Variants of a minibinder against a STAS/SEC14 domain-containing protein

The target was a STAS/SEC14 domain-containing protein from Dermatophilaceae, possibly a single domain of it.

Target sequence: MVTTQIEPGTNVVTIEVGGDLGADEMAACRRTLEEVEAEHGSLRLLARYGDVDLTRIAPRAYLEDLENVPLVRHVERCAIVAHQRWVRAVSELGGRIVPGELRTFDRGETDAARAWLLS

Starting binder sequence: HKTKAEIRAEASRRTFEIFQELAVHQGSLQAAGLSPDETDRRVTEAVGDRASTAHSLFADIAA

Modelled complex:
């Protein structure tokens, strides 16, 4: 399940990720990101991960969508909030190669993540 | 040498393979009865083992 919430008046979008990932939910998330990018010229993301189970991820369609998202180069900052160490490890690896800044945060650090995104 | 589309296709295939390997690993650990915390630790190690391959692919995409 993927849900999105726009931080009013900013280019910050909060994305909640958990459970199974559906194509309709991913498309809705993409539309929201596109709208914010069109309005502000750039994006900042707060991605909060619940319990992620690799055995429940729809691998091919989901992975191809993520790699083909044209918005990646418009993301200035991405904060990953996750309690699972493997999620943070994968995110930090990806953060070394994206053009924007990526930071990871542990559970309970959402306020610090949001403050960084708004600074 | 490679086009941007070819780089993305190659990265997508390798990313899919990596996630499949990690998913099989996680499933095996869960079936063996490891706690969620121990499973997390083991999957994190597997991410590290693949870091150089993943890093190279993502660098090509970001460029």
């Amino acid at each position: 399940m993927v849900t999105t919430q726009i931080e009013p008046g900013t280019n910050v979008v909060t994305i909640e990720v958990g459970g199974d990932l559906g194509a309709d939910e991913m498309a809705a998330c993409r539309r929201t990101l596109e709208e914010v990018e069109a309005e502000h010229g750039s994006l900042r993301l707060l991605a909060r991960y619940g319990d992620v189970d690799l055995t429940r991820i729809a691998p091919r369609a989901y992975l191809e969508d993520l790699e083909n998202v044209p918005l990646v180069r418009h993301v200035e900052r991405c904060a990953i909030v996750a309690h699972q160490r493997w999620v943070r490890a994968v995110s930090e690896l990806g953060g070394r190669i994206v053009p924007g800044e990526l930071r990871t945060f542990d559970r309970g650090e959402t306020d610090a993540a949001r403050a960084w995104l708004l600074s | 040498h490679k086009t941007k589309a070819e780089i993305r296709a190659e990265a997508s295939r390798r990313t899919f393979e990596i996630f499949q390997e990690l998913a099989v690993h996680q499933g095996s650990l869960q079936a063996a009865g490891l706690s969620p915390d121990e499973t997390d630790r083991r999957v994190t190690e597997a991410v590290g083992d693949r870091a150089s391959t993943a890093h190279s692919l993502f660098a090509d995409i970001a460029a």

Nothing here was measured by experiment; the structures and binding effects are all computational predictions.

The first variant made the binder swaps Phe16→Ile + Ala51→Ser. Phe16, on helix 1, had rested against target Arg60 and Leu63, and Ala51, on helix 2, against target Leu93. The pair was predicted to be harmless, and the start remained the working design. Ile16 kept only Leu63, Ser51 stayed on Leu93, and binder Thr44 picked up target Arg85, so the small changes may have balanced out.

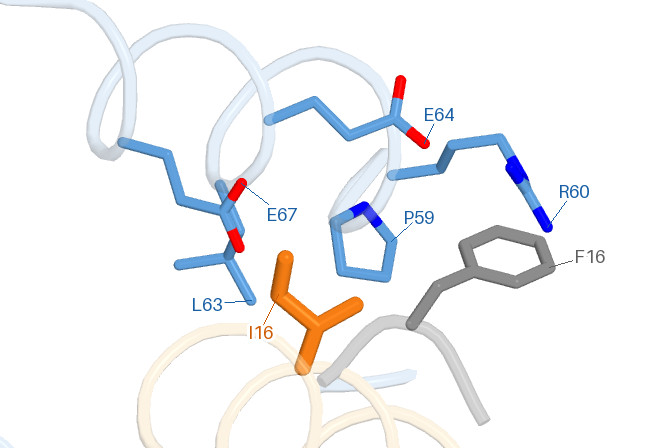
Phe16→Ile near target Arg60 and Leu63, with the old side chain gray, the new one orange and target residues blue. Dashes in these pictures mark polar contacts in a single prediction; the discussion ignores those that don't recur across predictions.

Val43→Trp changed a helix 2 residue that lay against target Trp86. This variant was predicted to bind more weakly and was dropped. It could not be placed reliably on the target, perhaps because an indole ring was too bulky for the space beside Trp86.

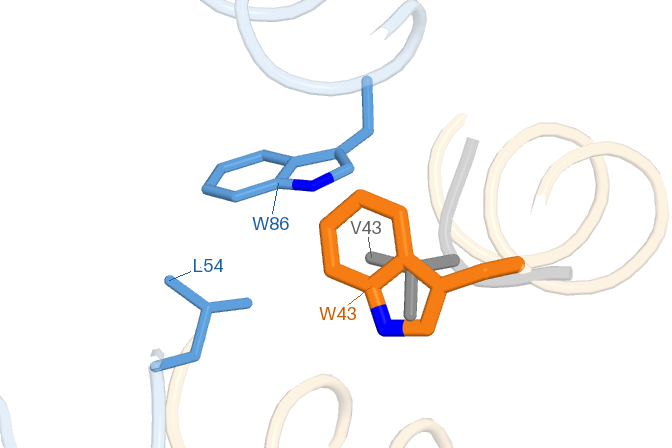
Val43→Trp beside target Leu54 and Trp86.

Next came Thr15→His + Asp40→Trp + Ile61→Lys. Thr15 and Ile61 had no consistent partners, whereas Asp40, on helix 2, touched target Gln84 and Arg85 and hydrogen-bonded to the backbone of Arg85 and Trp86. Computed binding went down sharply, and the variant was set aside. No dependable complex emerged. Losing the aspartate's hydrogen bonds was a plausible cause, though this variant could not separate the swaps.

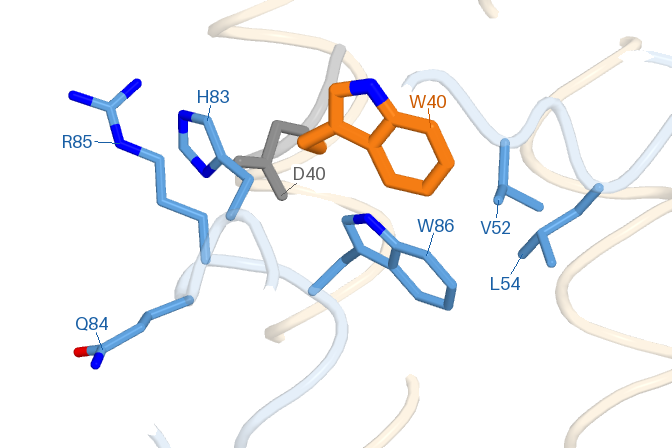
Asp40→Trp with target Gln84, Arg85 and Trp86.

Thr15→His was then made alone, at the helix 1 site where threonine had no regular contact. It came out far ahead in the prediction and became the working design. His15 hydrogen-bonded to target Tyr62 and met Leu66. The binder also resettled, bringing its Phe19 to target Ile57 and its Phe58 to target Val69 and Gly94, while its Val47 left target Ala89. Histidine probably helped by reaching a surface that threonine missed and encouraging this new seating. The result also pointed to Asp40→Trp, Ile61→Lys or both as the previous variant's problem.

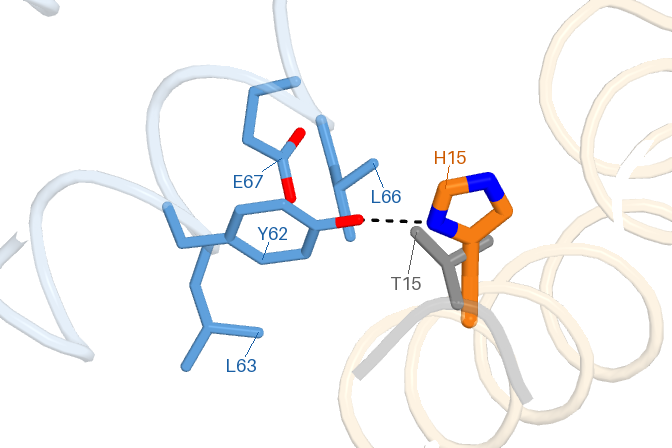
Thr15→His near target Tyr62 and Leu66.

His15→Leu + Phe16→Ile + Phe58→Leu altered both helices. His15 had engaged target Tyr62 and Leu66, Phe16 target Pro59, Tyr62 and Leu63, and Phe58 target Val69, Gly94 and Ile97. The combination was predicted to be damaging and was not kept. The binder moved, with Leu15 now at target Leu93 and Ile97, Ile16 at Leu63 alone, and Leu58 at Arg96 and Ile97. Binder Gln26 lost its hold on target Leu54. The displacement may have mattered more than any single side chain.

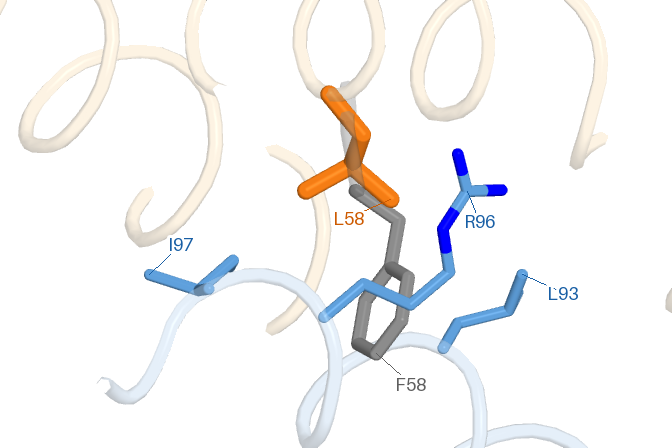
Phe58→Leu near target Arg96 and Ile97, with the old binder superimposed on the new pose.

Another variant combined Phe16→Trp + Gln26→Phe + Val43→Met. Phe16 had sat by target Pro59, Tyr62 and Leu63, Gln26 on helix 1 had hydrogen-bonded to target Asp53 and the Leu54 backbone, and Val43 had touched target Trp86. Computed binding hardly moved, so the working design stood. In an altered seating, Trp16 met target Tyr62, Leu63 and Asp65, Phe26 kept its neighbors without hydrogen bonds, and Met43 stayed on Trp86. Binder His15 and Gln30 also lost hydrogen bonds, but new ones from binder Arg8 and Ser12 may have compensated.

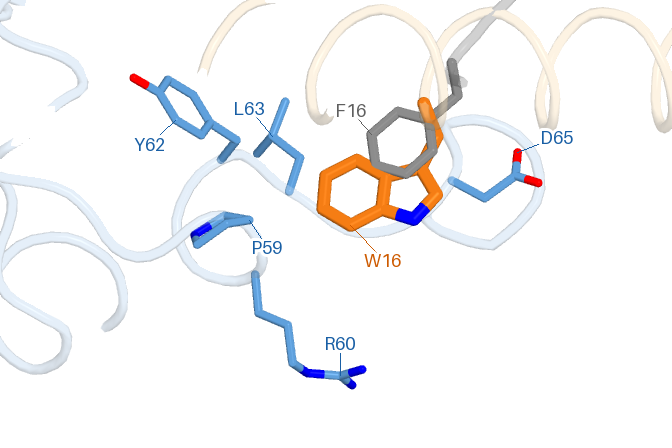
Phe16→Trp near target Tyr62, Leu63 and Asp65, with the old binder overlaid on the new pose.

His55→Val + Phe58→Trp lay toward the end of helix 2, where His55 had touched target Arg96 and Phe58 target Val69, Gly94 and Ile97. The variant was predicted to bind more tightly, and both swaps joined His15 in the working design. Val55 reached target Leu93 as well as Arg96, and Trp58 spread over target Val90, Leu93, Gly94 and Ile97. Fuller coverage of this mostly nonpolar helix face was the likely reason, with glycine leaving room for a broad ring, but neither swap was tested alone.

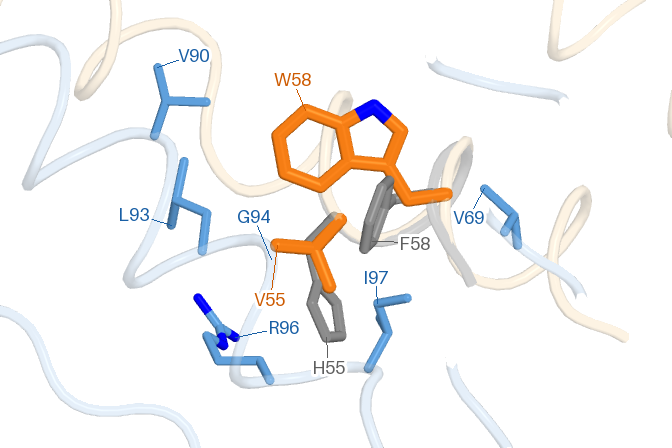
His55→Val + Phe58→Trp with target Val90, Leu93, Gly94, Arg96 and Ile97.

Asp40→Thr + Val55→Phe followed. Asp40 by now had a salt bridge to target Arg85 in addition to its hydrogen bonds to the backbone, and Val55 lay against target Leu93 and Arg96. The pair came out far behind in the prediction and was discarded. With no trustworthy placement, the cause remained open: threonine lacked the aspartate's charge, and phenylalanine may have crowded the target helix.

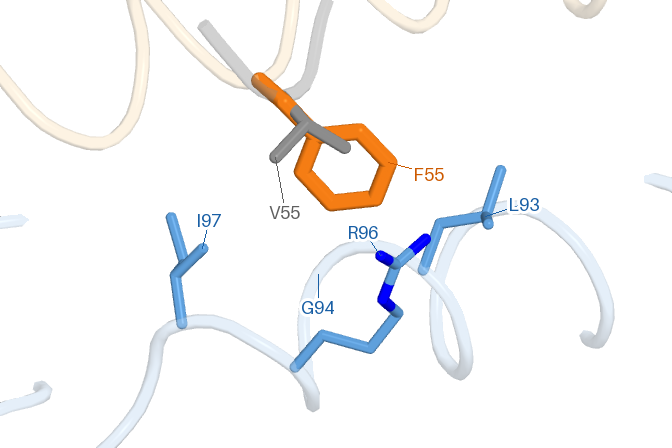
Val55→Phe near target Leu93 and Arg96.

Asp40→Lys changed only the aspartate that faced target Gln84, Arg85 and Trp86. It was predicted to be very harmful and was not adopted. The binder found no well-defined position. Lysine cannot accept hydrogen bonds from backbone amides as a carboxylate can, and its positive charge was probably repelled by Arg85.

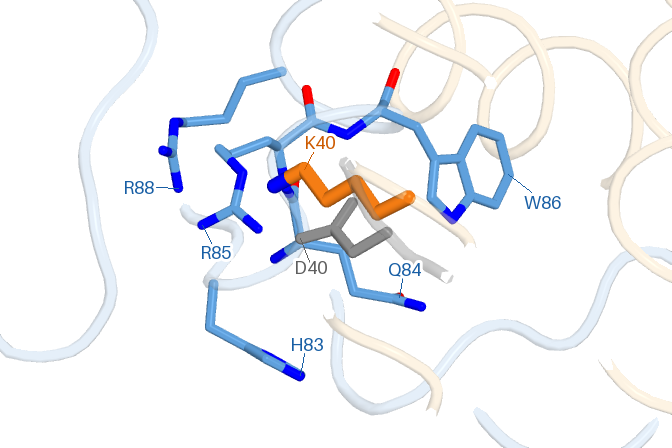
Asp40→Lys near target Gln84, Arg85 and Trp86, with the variant superimposed on the earlier design's pose.

In Phe19→Leu + Val43→Lys, the helix 1 phenylalanine had spanned target Leu54, Tyr62 and Val90, and the valine had adjoined target Trp86. Computed binding went down steeply, leaving the working design unchanged. The modelled complex was too uncertain to show contacts. Burying a charge beside Trp86 may have been costly, although the loss of the aromatic ring could have contributed.

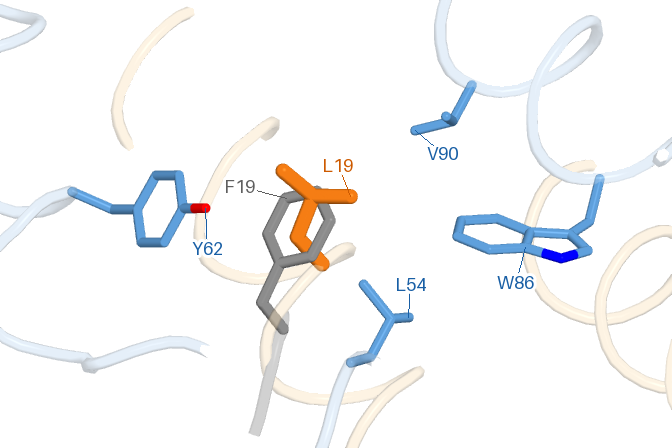
Phe19→Leu among target Leu54, Tyr62, Trp86 and Val90.

The next variant was Phe16→Ile + Glu21→Asp + Trp58→Leu. Phe16 had touched target Pro59 and Tyr62, Glu21 on helix 1 had no lasting contact, and Trp58 had covered the target face from Val90 to Ile97. The set was predicted to be tolerated, without a gain, and was not retained. Ile16 met target Tyr62, Leu63 and Leu66, Asp21 stayed uninvolved, and Leu58 kept only Ile97. A better fit at position 16 may have offset thinner coverage at 58.

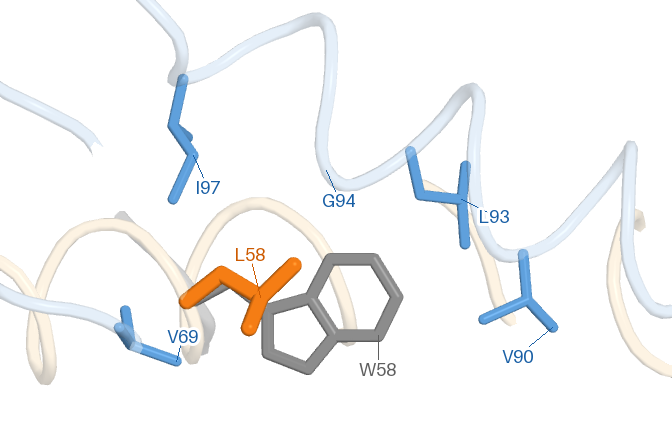
Trp58→Leu with target Val90, Leu93, Gly94 and Ile97.

His15→Phe + Gln26→Ser replaced a histidine resting on target Leu66 and the glutamine bonded to target Asp53 and Leu54. This variant was predicted to bind much more weakly and was dropped. Phe15 went to target Val90 and Gly94 and Ser26 to target Trp86, while binder Phe16 and Phe19 both left target Tyr62. The new ring may have favored a different nonpolar patch, with serine too short to hold the original alignment.

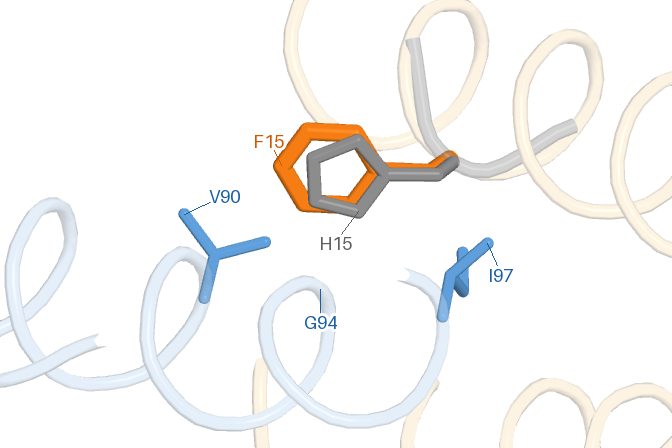
His15→Phe near target Val90, Gly94 and Ile97, with the old binder overlaid on the new pose.

His15→Phe + Phe16→Gln changed adjacent residues, the first in contact with target Leu66 and the second with target Pro59 and Tyr62. The prediction put it far behind, and it was not kept. The binder again moved, setting Phe15 on target Val90, Leu93, Gly94 and Ile97 and Gln16 on target Leu63, while binder Val55 and Trp58 lost contacts. Phe15 seemed to compete for the surface used by helix 2, though it was never tested alone.

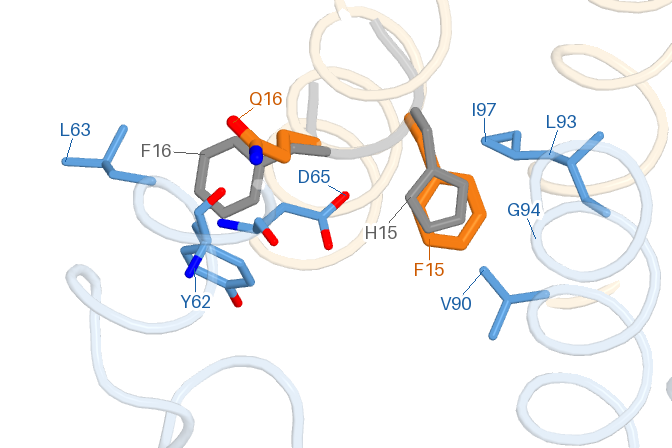
His15→Phe + Phe16→Gln near target Leu63, Val90 and Leu93, with the old binder superimposed on the new pose.

Phe19→Met + Ala59→Arg involved the ring between target Leu54, Tyr62 and Val90 and a helix 2 alanine that grazed target Ile97. Computed binding stayed level, and the working design was retained. Met19 kept only Tyr62, while Arg59 lay against Ile97. The arginine's long aliphatic stem may have made up for what was lost at position 19.

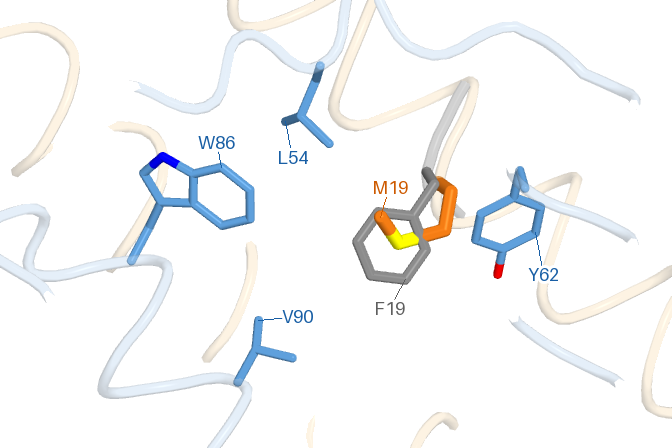
Phe19→Met among target Leu54, Tyr62, Trp86 and Val90.

Asp37→His + Arg41→Tyr replaced two charged helix 2 residues near target Arg85. Asp37 had formed a salt bridge and a backbone hydrogen bond with it, while Arg41 had held a like charge close by. The swaps were predicted to be harmless together but were not carried forward. His37 only brushed Arg85, and Tyr41 had no regular partner. Removing an attraction along with a repulsion may have left little net effect.

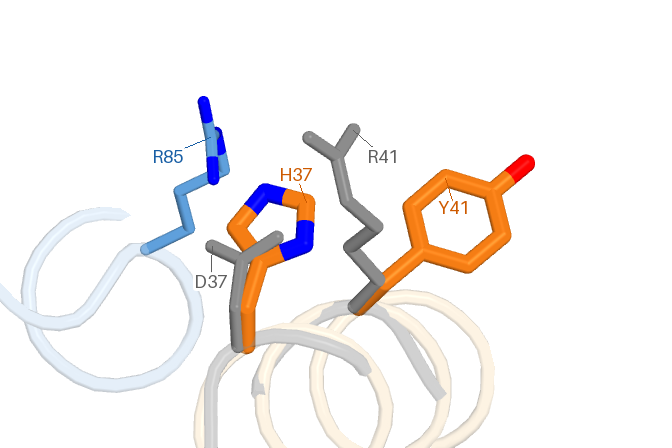
Asp37→His + Arg41→Tyr beside target Arg85.

In His15→Leu + Phe16→Ile + Ala54→Met, His15 had touched target Leu66, Phe16 had touched target Pro59 and Tyr62, and Ala54 on helix 2 had no consistent contact. The combination was predicted to be advantageous and became the working design. Leu15 only skimmed Leu66, but Ile16 met target Tyr62, Leu63 and Leu66, and Met54 reached target Val90. This nonpolar contact probably outweighed binder Phe19 leaving target Leu54, though no swap could be credited alone. The same swaps at 15 and 16 had come out behind alongside Phe58→Leu, so their value appeared to depend on helix 2.

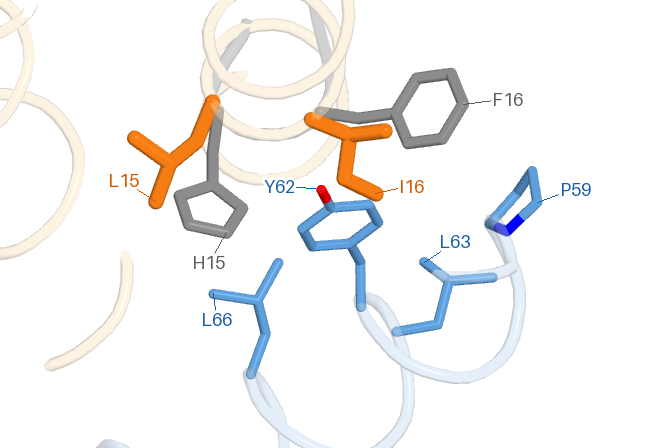
His15→Leu + Phe16→Ile with target Pro59, Tyr62, Leu63 and Leu66.

Ser12→Val + Asp40→Leu changed a helix 1 serine at the edge of target Leu66 and the aspartate bonded to target Arg85 and Trp86. Computed binding went down by a large margin, and the variant was rejected. Val12 made contact with Leu66, and Leu40 sat against target Gln84 and Trp86 without the hydrogen bonds or salt bridge. In line with the other swaps at 40, losing the carboxylate was the likeliest cause.

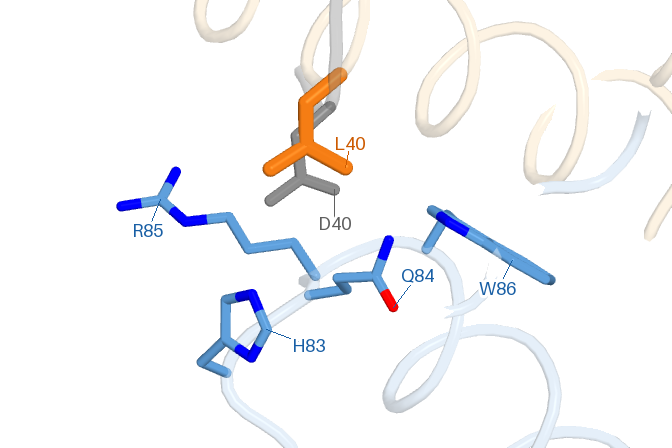
Asp40→Leu with target Gln84, Arg85 and Trp86.

Val47→Ile + Trp58→Met were both on helix 2. Val47 had adjoined target Ala89 and Val90, and Trp58 target Val90, Leu93, Gly94 and Ile97. The variant came out about even in the prediction, so the working design stood. Ile47 met target Trp86 and Val90, Met58 kept Leu93 and Ile97, and binder Met54 moved from Val90 to Leu93. Binder Ala62 lost its backbone hydrogen bond to target Arg73. This surface apparently accepted several nonpolar arrangements.

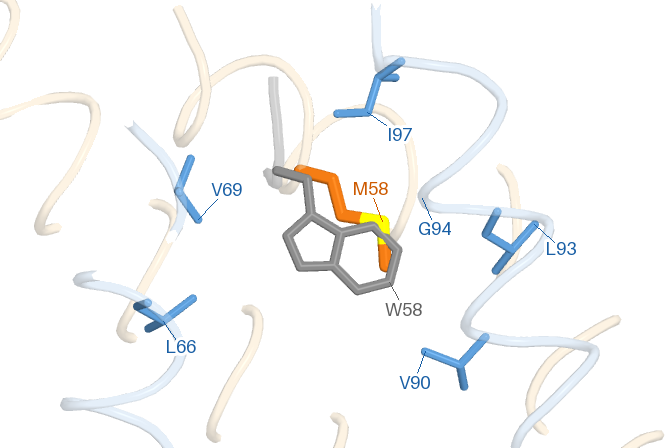
Trp58→Met near target Val90, Leu93, Gly94 and Ile97.

Leu22→Tyr changed a helix 1 residue in only glancing contact with target Leu54. It was predicted to be severely damaging and was not kept. No reliable arrangement was obtained, so contacts could not explain the loss. Tyrosine may have been too large for the space near target Leu54 and Trp86.

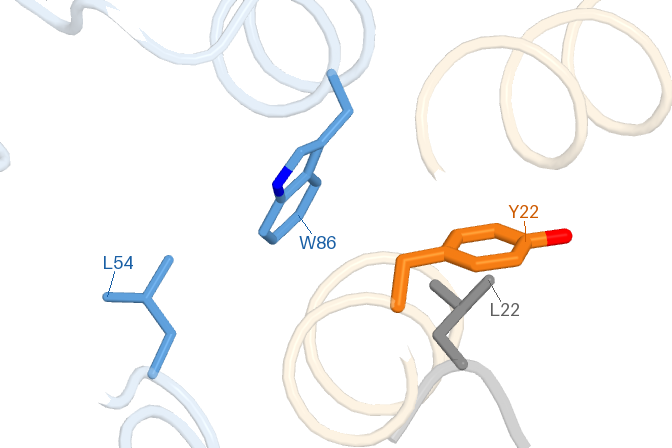
Leu22→Tyr beside target Leu54 and Trp86.

The best design overall carried Thr15→Leu + Phe16→Ile + Ala54→Met + His55→Val + Phe58→Trp relative to the start. It was predicted to bind far more tightly than the start, and its interface was modelled with confidence.

Final binder sequence: HKTKAEIRAEASRRLIEIFQELAVHQGSLQAAGLSPDETDRRVTEAVGDRASTMVSLWADIAA

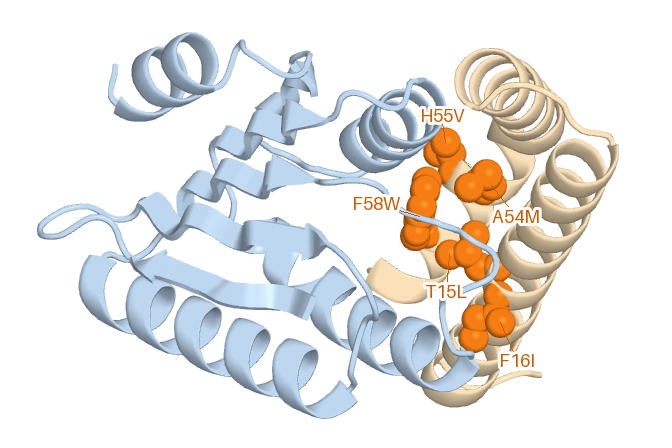
The whole final complex, with the target pale blue, the binder pale orange and side chains that differ from the start as orange spheres.

The predictions most clearly favored aspartate at binder position 40, where it bonded to the backbone of target Arg85 and Trp86 and paired with the arginine's charge. Every variant that replaced it fell far behind, although only lysine was tested alone. Other polar contacts looked more negotiable: binder Asp37 and Arg41 could be replaced together, and Gln26, which bonded to target Asp53 and Leu54, gave way to phenylalanine in one combination without a predicted cost.

Elsewhere the predictions favored nonpolar coverage of two target surfaces. Binder Val47, Ala51, Met54, Val55 and Trp58 lined the target helix from Ala89 to Ile97, with leucine or methionine tolerated at 58 in some combinations. Binder Ile16 covered target Tyr62, Leu63 and Leu66, and Phe19 bridged target Tyr62 and Val90. At binder position 15, histidine gave the only gain traced to a single swap, and leucine served alongside Ile16, Met54 and Trp58. The predictions argued against tyrosine at 22 and tryptophan at 43, where moderate aliphatic side chains were preferred, and, on the weaker evidence of combined swaps, against phenylalanine at 15 and lysine at 43.